# A nanobody against a Rieske 2Fe-2S domain

A leucine on one of the target's strands lay at the heart of this site, ringed by binder side chains, with histidines and a second leucine in nearby loops. The target was a Rieske 2Fe-2S domain-containing protein from Betaproteobacteria, and the binder was a 121-residue nanobody. Nothing was measured: all structures and outcomes here were computed predictions.

Target sequence: MPWKKVCSLNDLEKDQIAEFDVQGVLVAVVRGENQPVVIPPMCPHLEEPLCEGVCDGRTLTCHKHLWQWDLETGNPMGLAQKPLKRYDSKVEGDTLFALIDQEILYDYE

Starting nanobody: QVQLQESGGGLVQAGGSLRLSCAASGTNFIILVMGWYRQAPGKEREFVAAIYSDGSTVYADSVKGRFTISRDNAKNTVYLQMNSLKPEDTAVYYCAVQMYDEEYEPYELYWGQGTQVTVSS

Predicted complex (target, then binder):
């Protein structure tokens, strides 16, 4: 299984949204009130970077059209019409790993 | 079609306060989200705060605890109370709304003309 190191937890602050290049696959990491979540870097709605958005504990908000998602489930909130896709992740010691078999992409119409 | 009118900008000393307002007018729309963005010279437009129709709010990290967004649904008006202003808050502030529209692009933000906020040190 292609578990890959994403970052050290020491590289993340609470509610930070940061991008990491994981062996050629760009991902975003969101550290809310719980375990960090690893996601594709672009908004489910349009190709807009989620790192310019806001995390407020449990909720991720995209800056462009203000769609929101629950970080723990990926479920759409408010105006969002598509779920937030996530990579499986785990923390071992201070290191965050993600299961990246292939890049997760959204289909934009 | 919606029209947005911002007001309340101006020049203020650091540590001071300003209150911005933005009234949405027009016909045949339902406003789902109202918010504020800002753009400083030489920078990209950045998100500041938004308030959803259910009253929930979201704030950029840089303004949390200093700015408060509110709305008056009867007047289709959004307010931004800006306290403890800093020189880095200097920017043109833009009102933005997202509304329900049955057109092909119903989820786009509509923008006001902007109001200048200048915070002197």
């Amino acid at each position: 299984m292609p578990w890959k190191k994403v970052c050290s937890l020491n590289d993340l602050e609470k509610d930070q949204i940061a991008e990491f290049d994981v062996q050629g696959v760009l991902v975003a990491v969101v550290r809310g009130e719980n375990q960090p979540v690893v996601i594709p870097p672009m908004c489910p709605h349009l190709e807009e970077p989620l790192c310019e958005g806001v995390c407020d504990g449990r909720t991720l908000t995209c800056h462009k059209h203000l769609w929101q998602w629950d970080l723990e489930t990926g479920n759409p909130m408010g105006l969002a019409q598509k779920p937030l896709k996530r990579y499986d992740s785990k923390v071992e010691g201070d290191t965050l790993f993600a299961l990246i078999d292939q890049e997760i992409l959204y289909d934009y119409e | 079609q919606v029209q947005l009118q911002e007001s309340g900008g101006g020049l203020v000393q650091a540590g001071g306060s300003l209150r911005l307002s933005c009234a949405a007018s027009g016909t045949n729309f339902i406003i789902l989200v109202m918010g504020w963005y800002r753009q400083a010279p030489g920078k990209e437009r950045e998100f500041v705060a938004a308030i959803y129709s259910d009253g929930s709010t979201v704030y950029a990290d840089s303004v949390k605890g200093r700015f408060t967004i509110s709305r008056d649904n009867a007047k289709n008006t959004v307010y931004l109370q800006m306290n403890s202003l800093k020189p880095e808050d200097t920017a043109v502030y833009y009102c933005a709304v997202q509304m329900y529209d049955e057109e092909y692009e119903p989820y786009e933000l509509y923008w006001g003309q902007g109001t200048q906020v200048t915070v002197s040190s």

Numbering ran sequentially along each chain, with no antibody scheme. At the start, binder Val33, Phe47, Ala50 and Tyr52 surrounded the strand leucine, target Leu66, while binder Leu32, Val33, Tyr52 and Gln98 met the loop leucine, target Leu79. Each step applied a pair of swaps to the baseline, meaning the best design so far, and was judged against it.

## The CDRs around target Leu66 and His65

Step 1. As a result of Tyr52Asp + Leu109Ile, predicted affinity fell sharply. In the baseline, CDR2 Tyr52 hydrogen-bonded to the backbone of target Leu66 and lay against target Leu66, Gln68 and Leu79, while CDR3 Leu109 rested on target His65. The variant could not be placed reliably. A short, charged aspartate seemed a poor substitute for a ring among leucines, though either swap could have contributed.

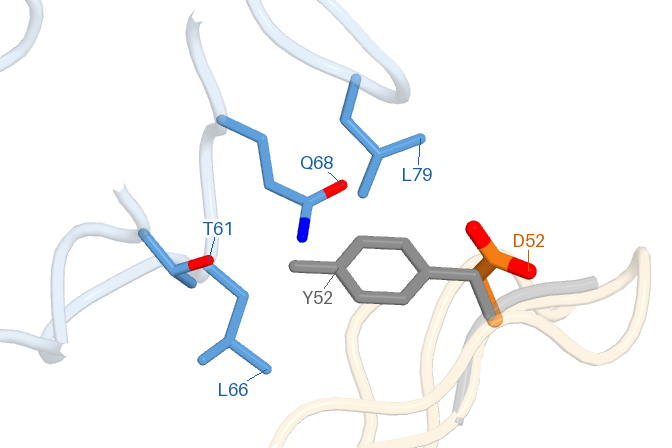
Tyr52Asp near target Thr61, Leu66, Gln68 and Leu79, with the variant laid onto the earlier pose, the old side chain gray, the new one orange and target residues blue. Each close-up shows one of several predicted models, with close polar atoms joined by dashes; the description keeps to bonds found in a majority of the models.

Step 2. Bearing Val33Ile + Met99Val, the binder was predicted to bind less strongly. CDR1 Val33 had touched both target Leu66 and Leu79, whereas CDR3 Met99 had no stable partner. No dependable pose emerged, so crowding by the larger isoleucine remained only a possibility.

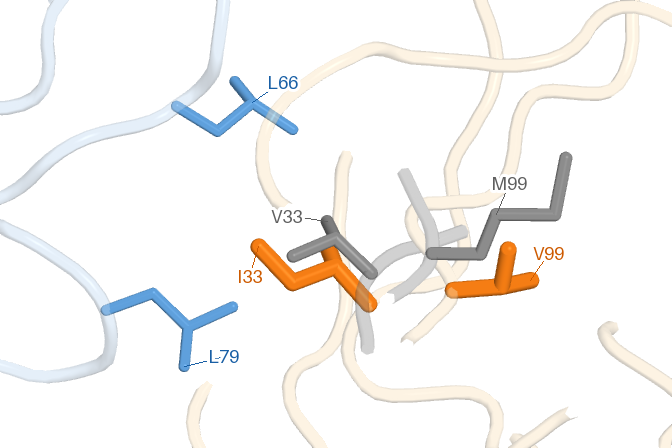
Val33Ile + Met99Val, shown with target Leu66 and Leu79.

Step 3. Tyr59Gln + Leu109Glu appeared to impair modelled binding. CDR2 Tyr59 had only grazed target Val54, while Leu109 had offered a nonpolar surface to target His65. Glutamate may have been too polar for that spot, but the variant's placement was too uncertain to tell. The starting design remained the baseline.

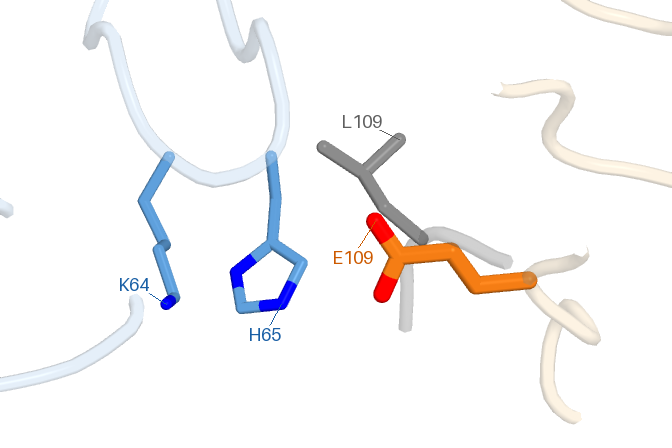
Leu109Glu beside target Lys64 and His65.

## CDR3 and the target's loops

Step 4. The thing to know about Gln98Gly + Tyr100Leu was that it strengthened the predicted interaction. CDR3 Gln98 had hydrogen-bonded to the backbone of target His65 and leaned on target Leu79; glycine gave up the bond and merely brushed that leucine. Neither residue at binder position 100 made a lasting contact, but binder Leu109 now reached target Leu66. Removing bulk may have let CDR3 settle more closely. Both swaps entered the baseline.

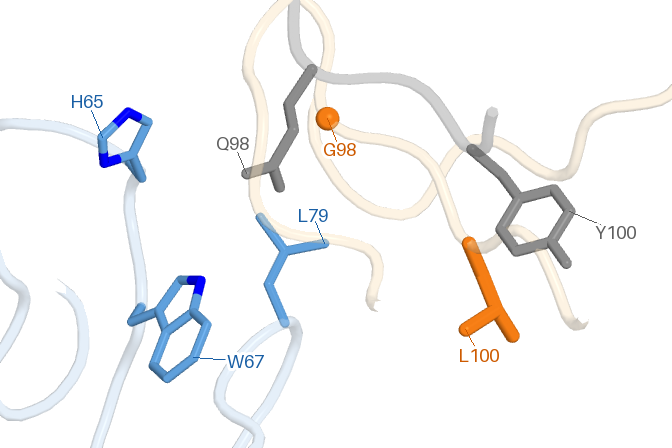
Gln98Gly + Tyr100Leu, shown with target His65, Trp67 and Leu79.

Step 5. The takeaway for Val58Ile + Leu109Phe was that computed binding deteriorated badly. CDR2 Ile58 met target Val54 and Thr61 as valine had, and Phe109 kept leucine's partners, target His65 and Leu66. Binder Tyr107 even gained a contact with target Leu79. The contacts did not explain the loss, although both swaps added bulk where room may have been limited.

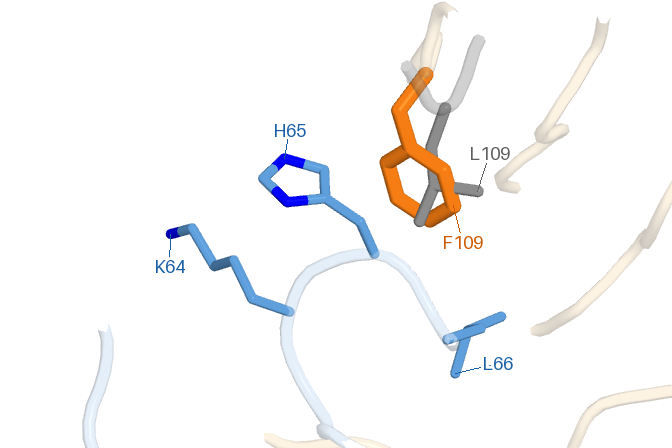
Leu109Phe beside target Lys64, His65 and Leu66.

Step 6. Leu32Val + Tyr107Trp on the binder moved predicted binding up from the baseline. In CDR1, Val32 kept the contact with target Leu79 and added target Gly78. In CDR3, Tyr107 had lain against target His45 and Trp67; Trp107 dropped the latter but stayed on His45 and hydrogen-bonded to it through its own backbone. Binder Leu100 also reached target Leu79. A broad indole plausibly suited the histidine ring, but the credit belonged to the pair, and both swaps were carried forward.

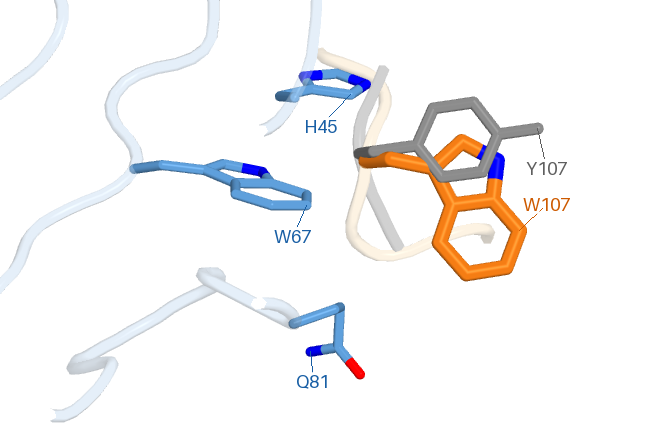
Tyr107Trp among target His45, Trp67 and Gln81.

## CDR2 and CDR3 around the two target leucines

Step 7. With Tyr52Ile + Met99Ser, expected affinity decreased. Ile52 still touched target Gln68 but, lacking a hydroxyl, lost tyrosine's hydrogen bond to the backbone of target Leu66. Binder position 99 only skimmed target Leu79 before and after, which made the missing bond the likelier cause.

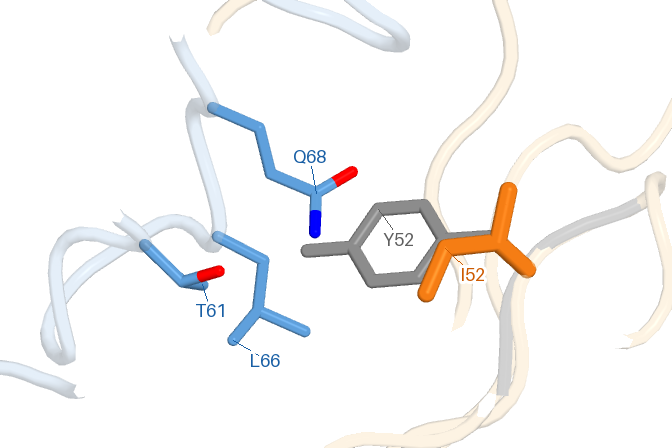
Tyr52Ile near target Thr61, Leu66 and Gln68.

Step 8. Carrying Tyr59Arg + Gly98Leu, the binder was modelled as binding far less strongly. Arg59 stayed as marginal to target Val54 as tyrosine had been. Leu98 pressed on target Leu79, which glycine had scarcely reached, and binder Trp107 gained a backbone hydrogen bond to target His65. However, binder Val32, Tyr37 and Leu100 lost their packing against target Gly78, Leu66 and Leu79, respectively. The new leucine may have displaced its neighbours.

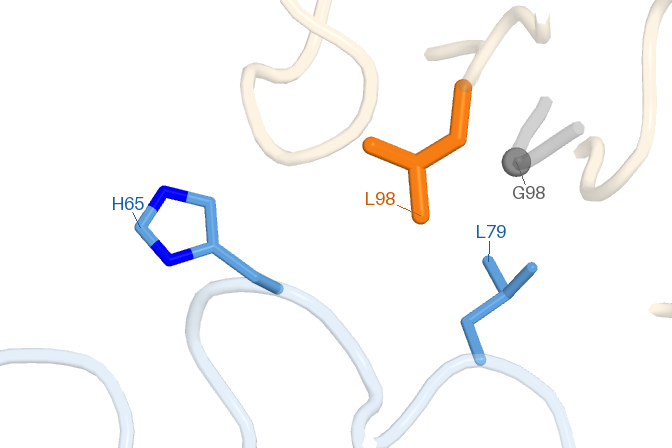
Gly98Leu beside target His65 and Leu79.

Step 9. Tyr59His + Leu109Asp appeared to weaken computed binding. His59 remained peripheral, while Asp109 gave up leucine's contacts with target His65 and Leu66. Binder Ala50, Leu100 and Pro106 also came away from target Leu66, Leu79 and Gln81, respectively, although binder Trp107 gained a hydrogen bond to the backbone of target Lys64. A short carboxylate probably could not cover the surface that leucine had.

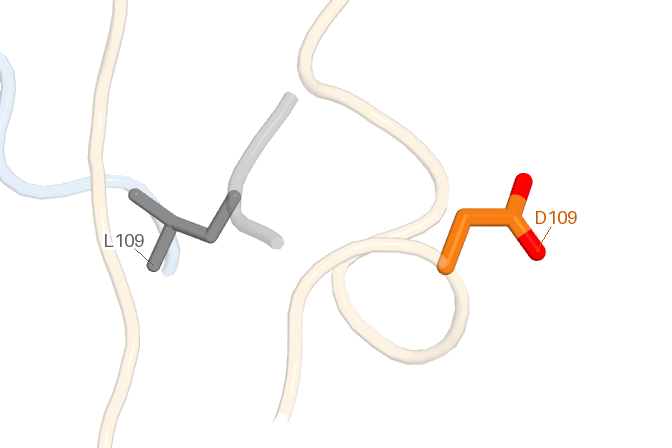
Leu109Asp, with the old binder laid onto the new pose and no target residue near enough to draw.

Step 10. What stood out about Ala50Thr + Tyr52Met was that it greatly weakened the predicted interaction. CDR2 Thr50 sat on target Leu66 as alanine had, and Met52 kept target Gln68 but lost the backbone hydrogen bond. Farther off, binder Trp107 traded its packing on target His45 for target Gln81, and binder Leu100 and Pro106 lost their partners. The missing bond or the extra bulk at position 50 may have unsettled the whole face.

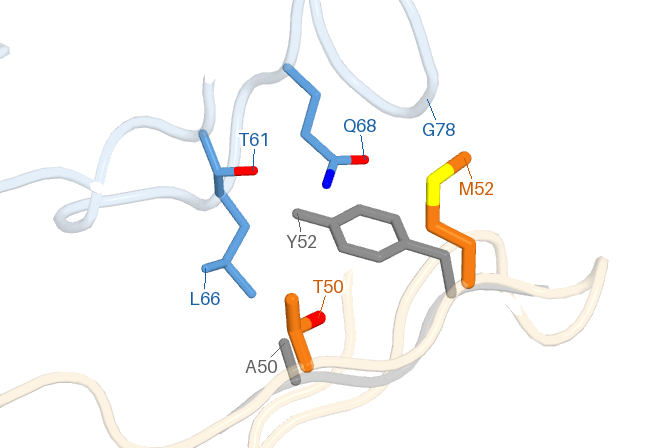
Ala50Thr + Tyr52Met among target Thr61, Leu66, Gln68 and Gly78.

Step 11. The upshot of Tyr52Asn + Gly98Pro was a steep decline in modelled binding. Asn52 hydrogen-bonded to target Gln68 instead of the backbone of target Leu66. Pro98 made fuller contact with target Leu79 than glycine had, while binder Leu100 left that residue and binder Pro106 left target Gln81. As in step 8, filling position 98 coincided with losing the Leu100 contact, suggesting competition for space.

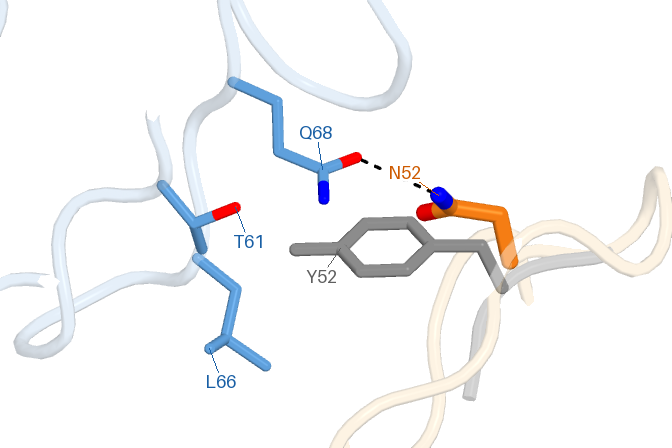
Tyr52Asn near target Thr61, Leu66 and Gln68.

Step 12. Tyr52Gln + Pro106Val on the binder sent predicted binding far below the baseline. Gln52 also exchanged the backbone bond for one to target Gln68, and CDR3 Val106 lost proline's contact with target Gln81. The binder shifted: its Glu44 formed a salt bridge with target Lys64, and its Tyr37 met target His63 and bonded to the backbone of target Leu66. Meanwhile binder Val32, Ala50 and Leu100 slipped off the two target leucines. The new polar contacts apparently did not repay those losses.

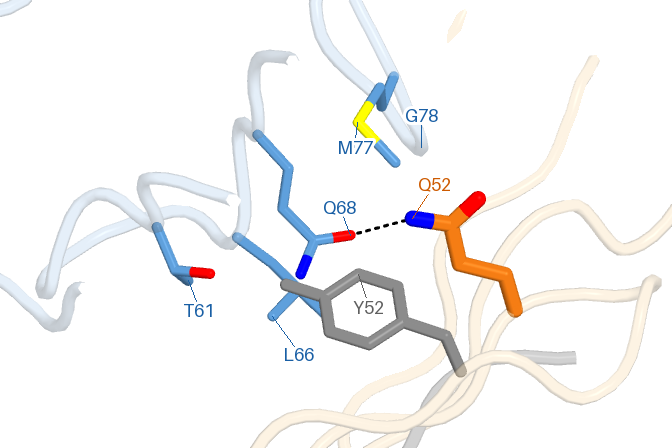
Tyr52Gln among target Thr61, Leu66, Gln68, Met77 and Gly78.

## Side chains facing target His45 and His65

Step 13. As a result of Val33Ile + Trp107Tyr, computed affinity dropped. Ile33 retained valine's contacts with target Leu66 and Leu79. The restored Tyr107 lay on target Gln81, without tryptophan's packing or backbone hydrogen bond at target His45, and binder Ala50 and Pro106 lost their contacts. This fitted a role for tryptophan, although Val33Ile had also been part of a losing pair in step 2.

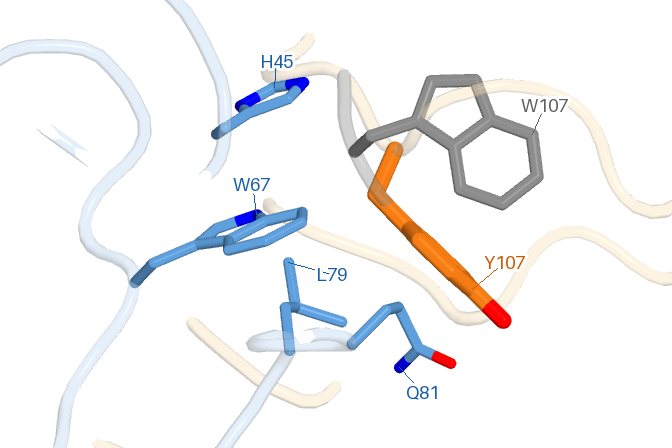
Trp107Tyr among target His45, Trp67, Leu79 and Gln81.

Step 14. Bearing Tyr52Phe + Leu109Phe, the binder was expected to bind much less strongly. Phe52 kept a ring against target Gln68 but had no hydroxyl for the backbone of target Leu66. Phe109 still met target His65 and Leu66, while the binder's framework residues Tyr37 and Phe47 lost packing on target Leu66 and Val54, respectively. Because Leu109Phe had already accompanied a large loss, the hydroxyl could not be blamed alone.

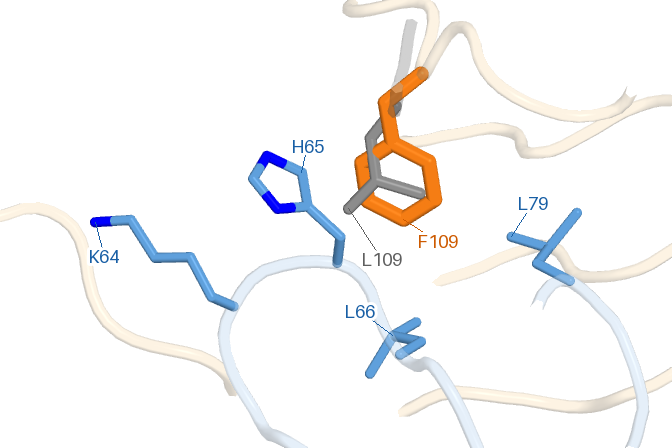
Leu109Phe beside target Lys64, His65, Leu66 and Leu79.

Step 15. Tyr52Ser + Leu109Tyr appeared to impair predicted binding severely. No trustworthy pose was found, leaving the new contacts unknown. Serine was probably too short to put its hydroxyl where tyrosine had reached the target backbone, and Tyr109 may have been too bulky for leucine's place against target His65 and Leu66.

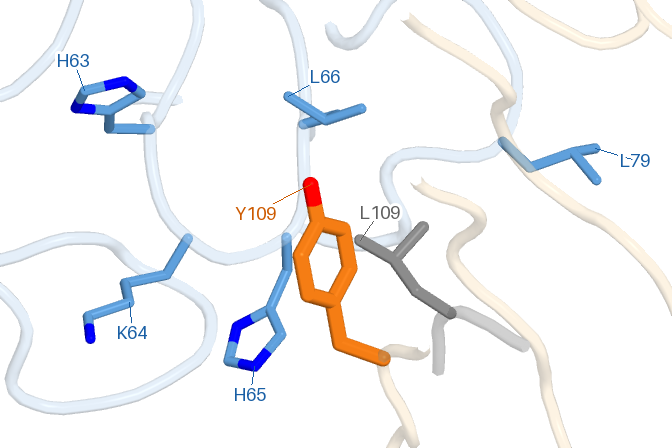
Leu109Tyr, shown with target His63, Lys64, His65, Leu66 and Leu79.

## CDR1 and CDR2 beside target Gln68 and Leu79

Step 16. The point to note about Val32Thr + Tyr52Ile was that it weakened the modelled interaction. Thr32, close to valine in shape, preserved the contacts with target Gly78 and Leu79. Ile52 again touched target Gln68 without bonding to the backbone of target Leu66. The resemblance to step 7 pointed toward the shared swap.

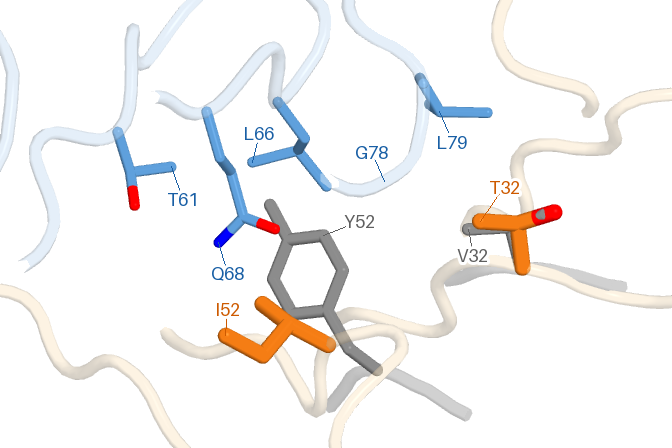
Val32Thr + Tyr52Ile among target Thr61, Leu66, Gln68, Gly78 and Leu79.

Step 17. For Val32Phe + Val33Asn, the takeaway was a large deterioration in computed binding. Phe32 kept valine's partners, target Gly78 and Leu79, but Asn33 hardly reached target Leu66 and Leu79, which valine had bridged. A polar amide likely suited that greasy gap poorly, although the bulk of Phe32 may also have mattered.

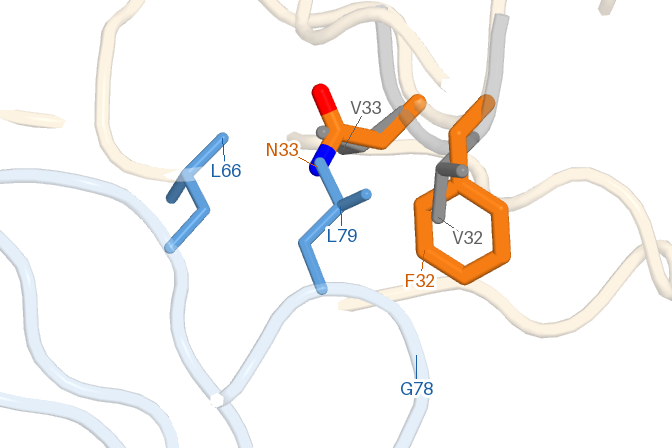
Val32Phe + Val33Asn near target Leu66, Gly78 and Leu79.

Step 18. Tyr52Leu + Tyr59Phe on the binder brought predicted binding far down from the baseline. Leu52 rested on target Gln68 without the backbone hydrogen bond, and binder Ala50 parted from target Leu66. Phe59, like tyrosine, only grazed target Val54, so position 52 seemed the more probable cause.

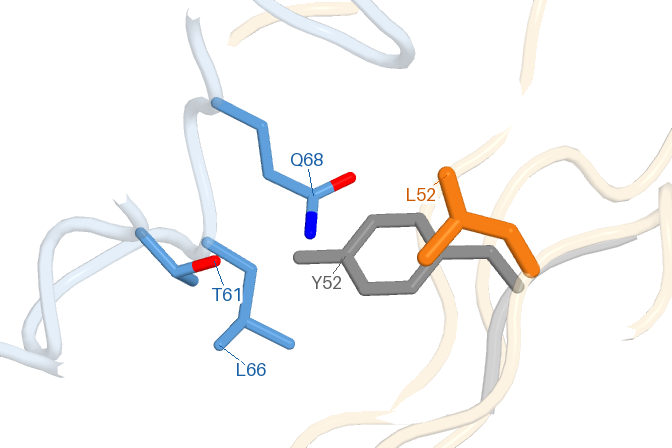
Tyr52Leu near target Thr61, Leu66 and Gln68.

## The whole interface

The best design was the baseline set in step 6, carrying Leu32Val + Gln98Gly + Tyr100Leu + Tyr107Trp. It was predicted to bind far better than the start, with moderate confidence in the modelled interface.

Final nanobody: QVQLQESGGGLVQAGGSLRLSCAASGTNFIIVVMGWYRQAPGKEREFVAAIYSDGSTVYADSVKGRFTISRDNAKNTVYLQMNSLKPEDTAVYYCAVGMLDEEYEPWELYWGQGTQVTVSS

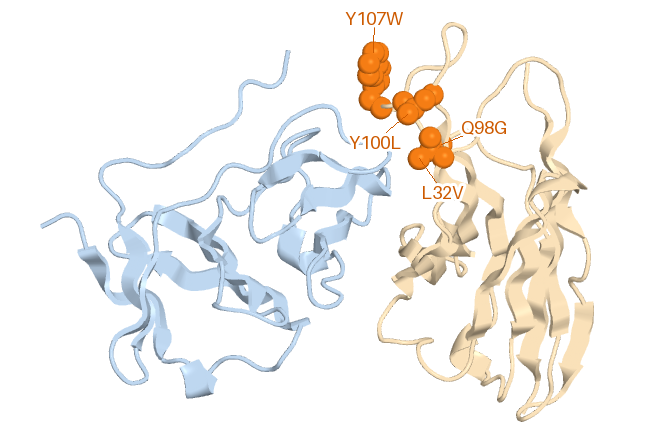
The whole final complex, with the target pale blue, the binder pale orange and the side chains that differ from the start as orange spheres.

The predictions favored compact nonpolar side chains around target Leu66 and Leu79: binder Val32, Val33, Ala50, Leu100 and Leu109, with glycine at 98 apparently leaving them room. They also favored binder Trp107 against target His45 and Pro106 against target Gln81. Binder Phe47 and Val58 covered target Val54, while binder Tyr37 bonded to the backbone of target His63 and Lys64. At binder position 52 they preferred tyrosine, which both lay on target Gln68 and hydrogen-bonded to the backbone of target Leu66; every pair that replaced it fared worse.

The changes to avoid in the binder, by these predictions, were losing Tyr52, placing an acidic or aromatic residue at 109, refilling 98, and making 33 larger or polar. Since swaps always came in pairs, each preference remained an inference. Overall, the predictions favored a snug fit around the two target leucines over new contacts gained at its expense.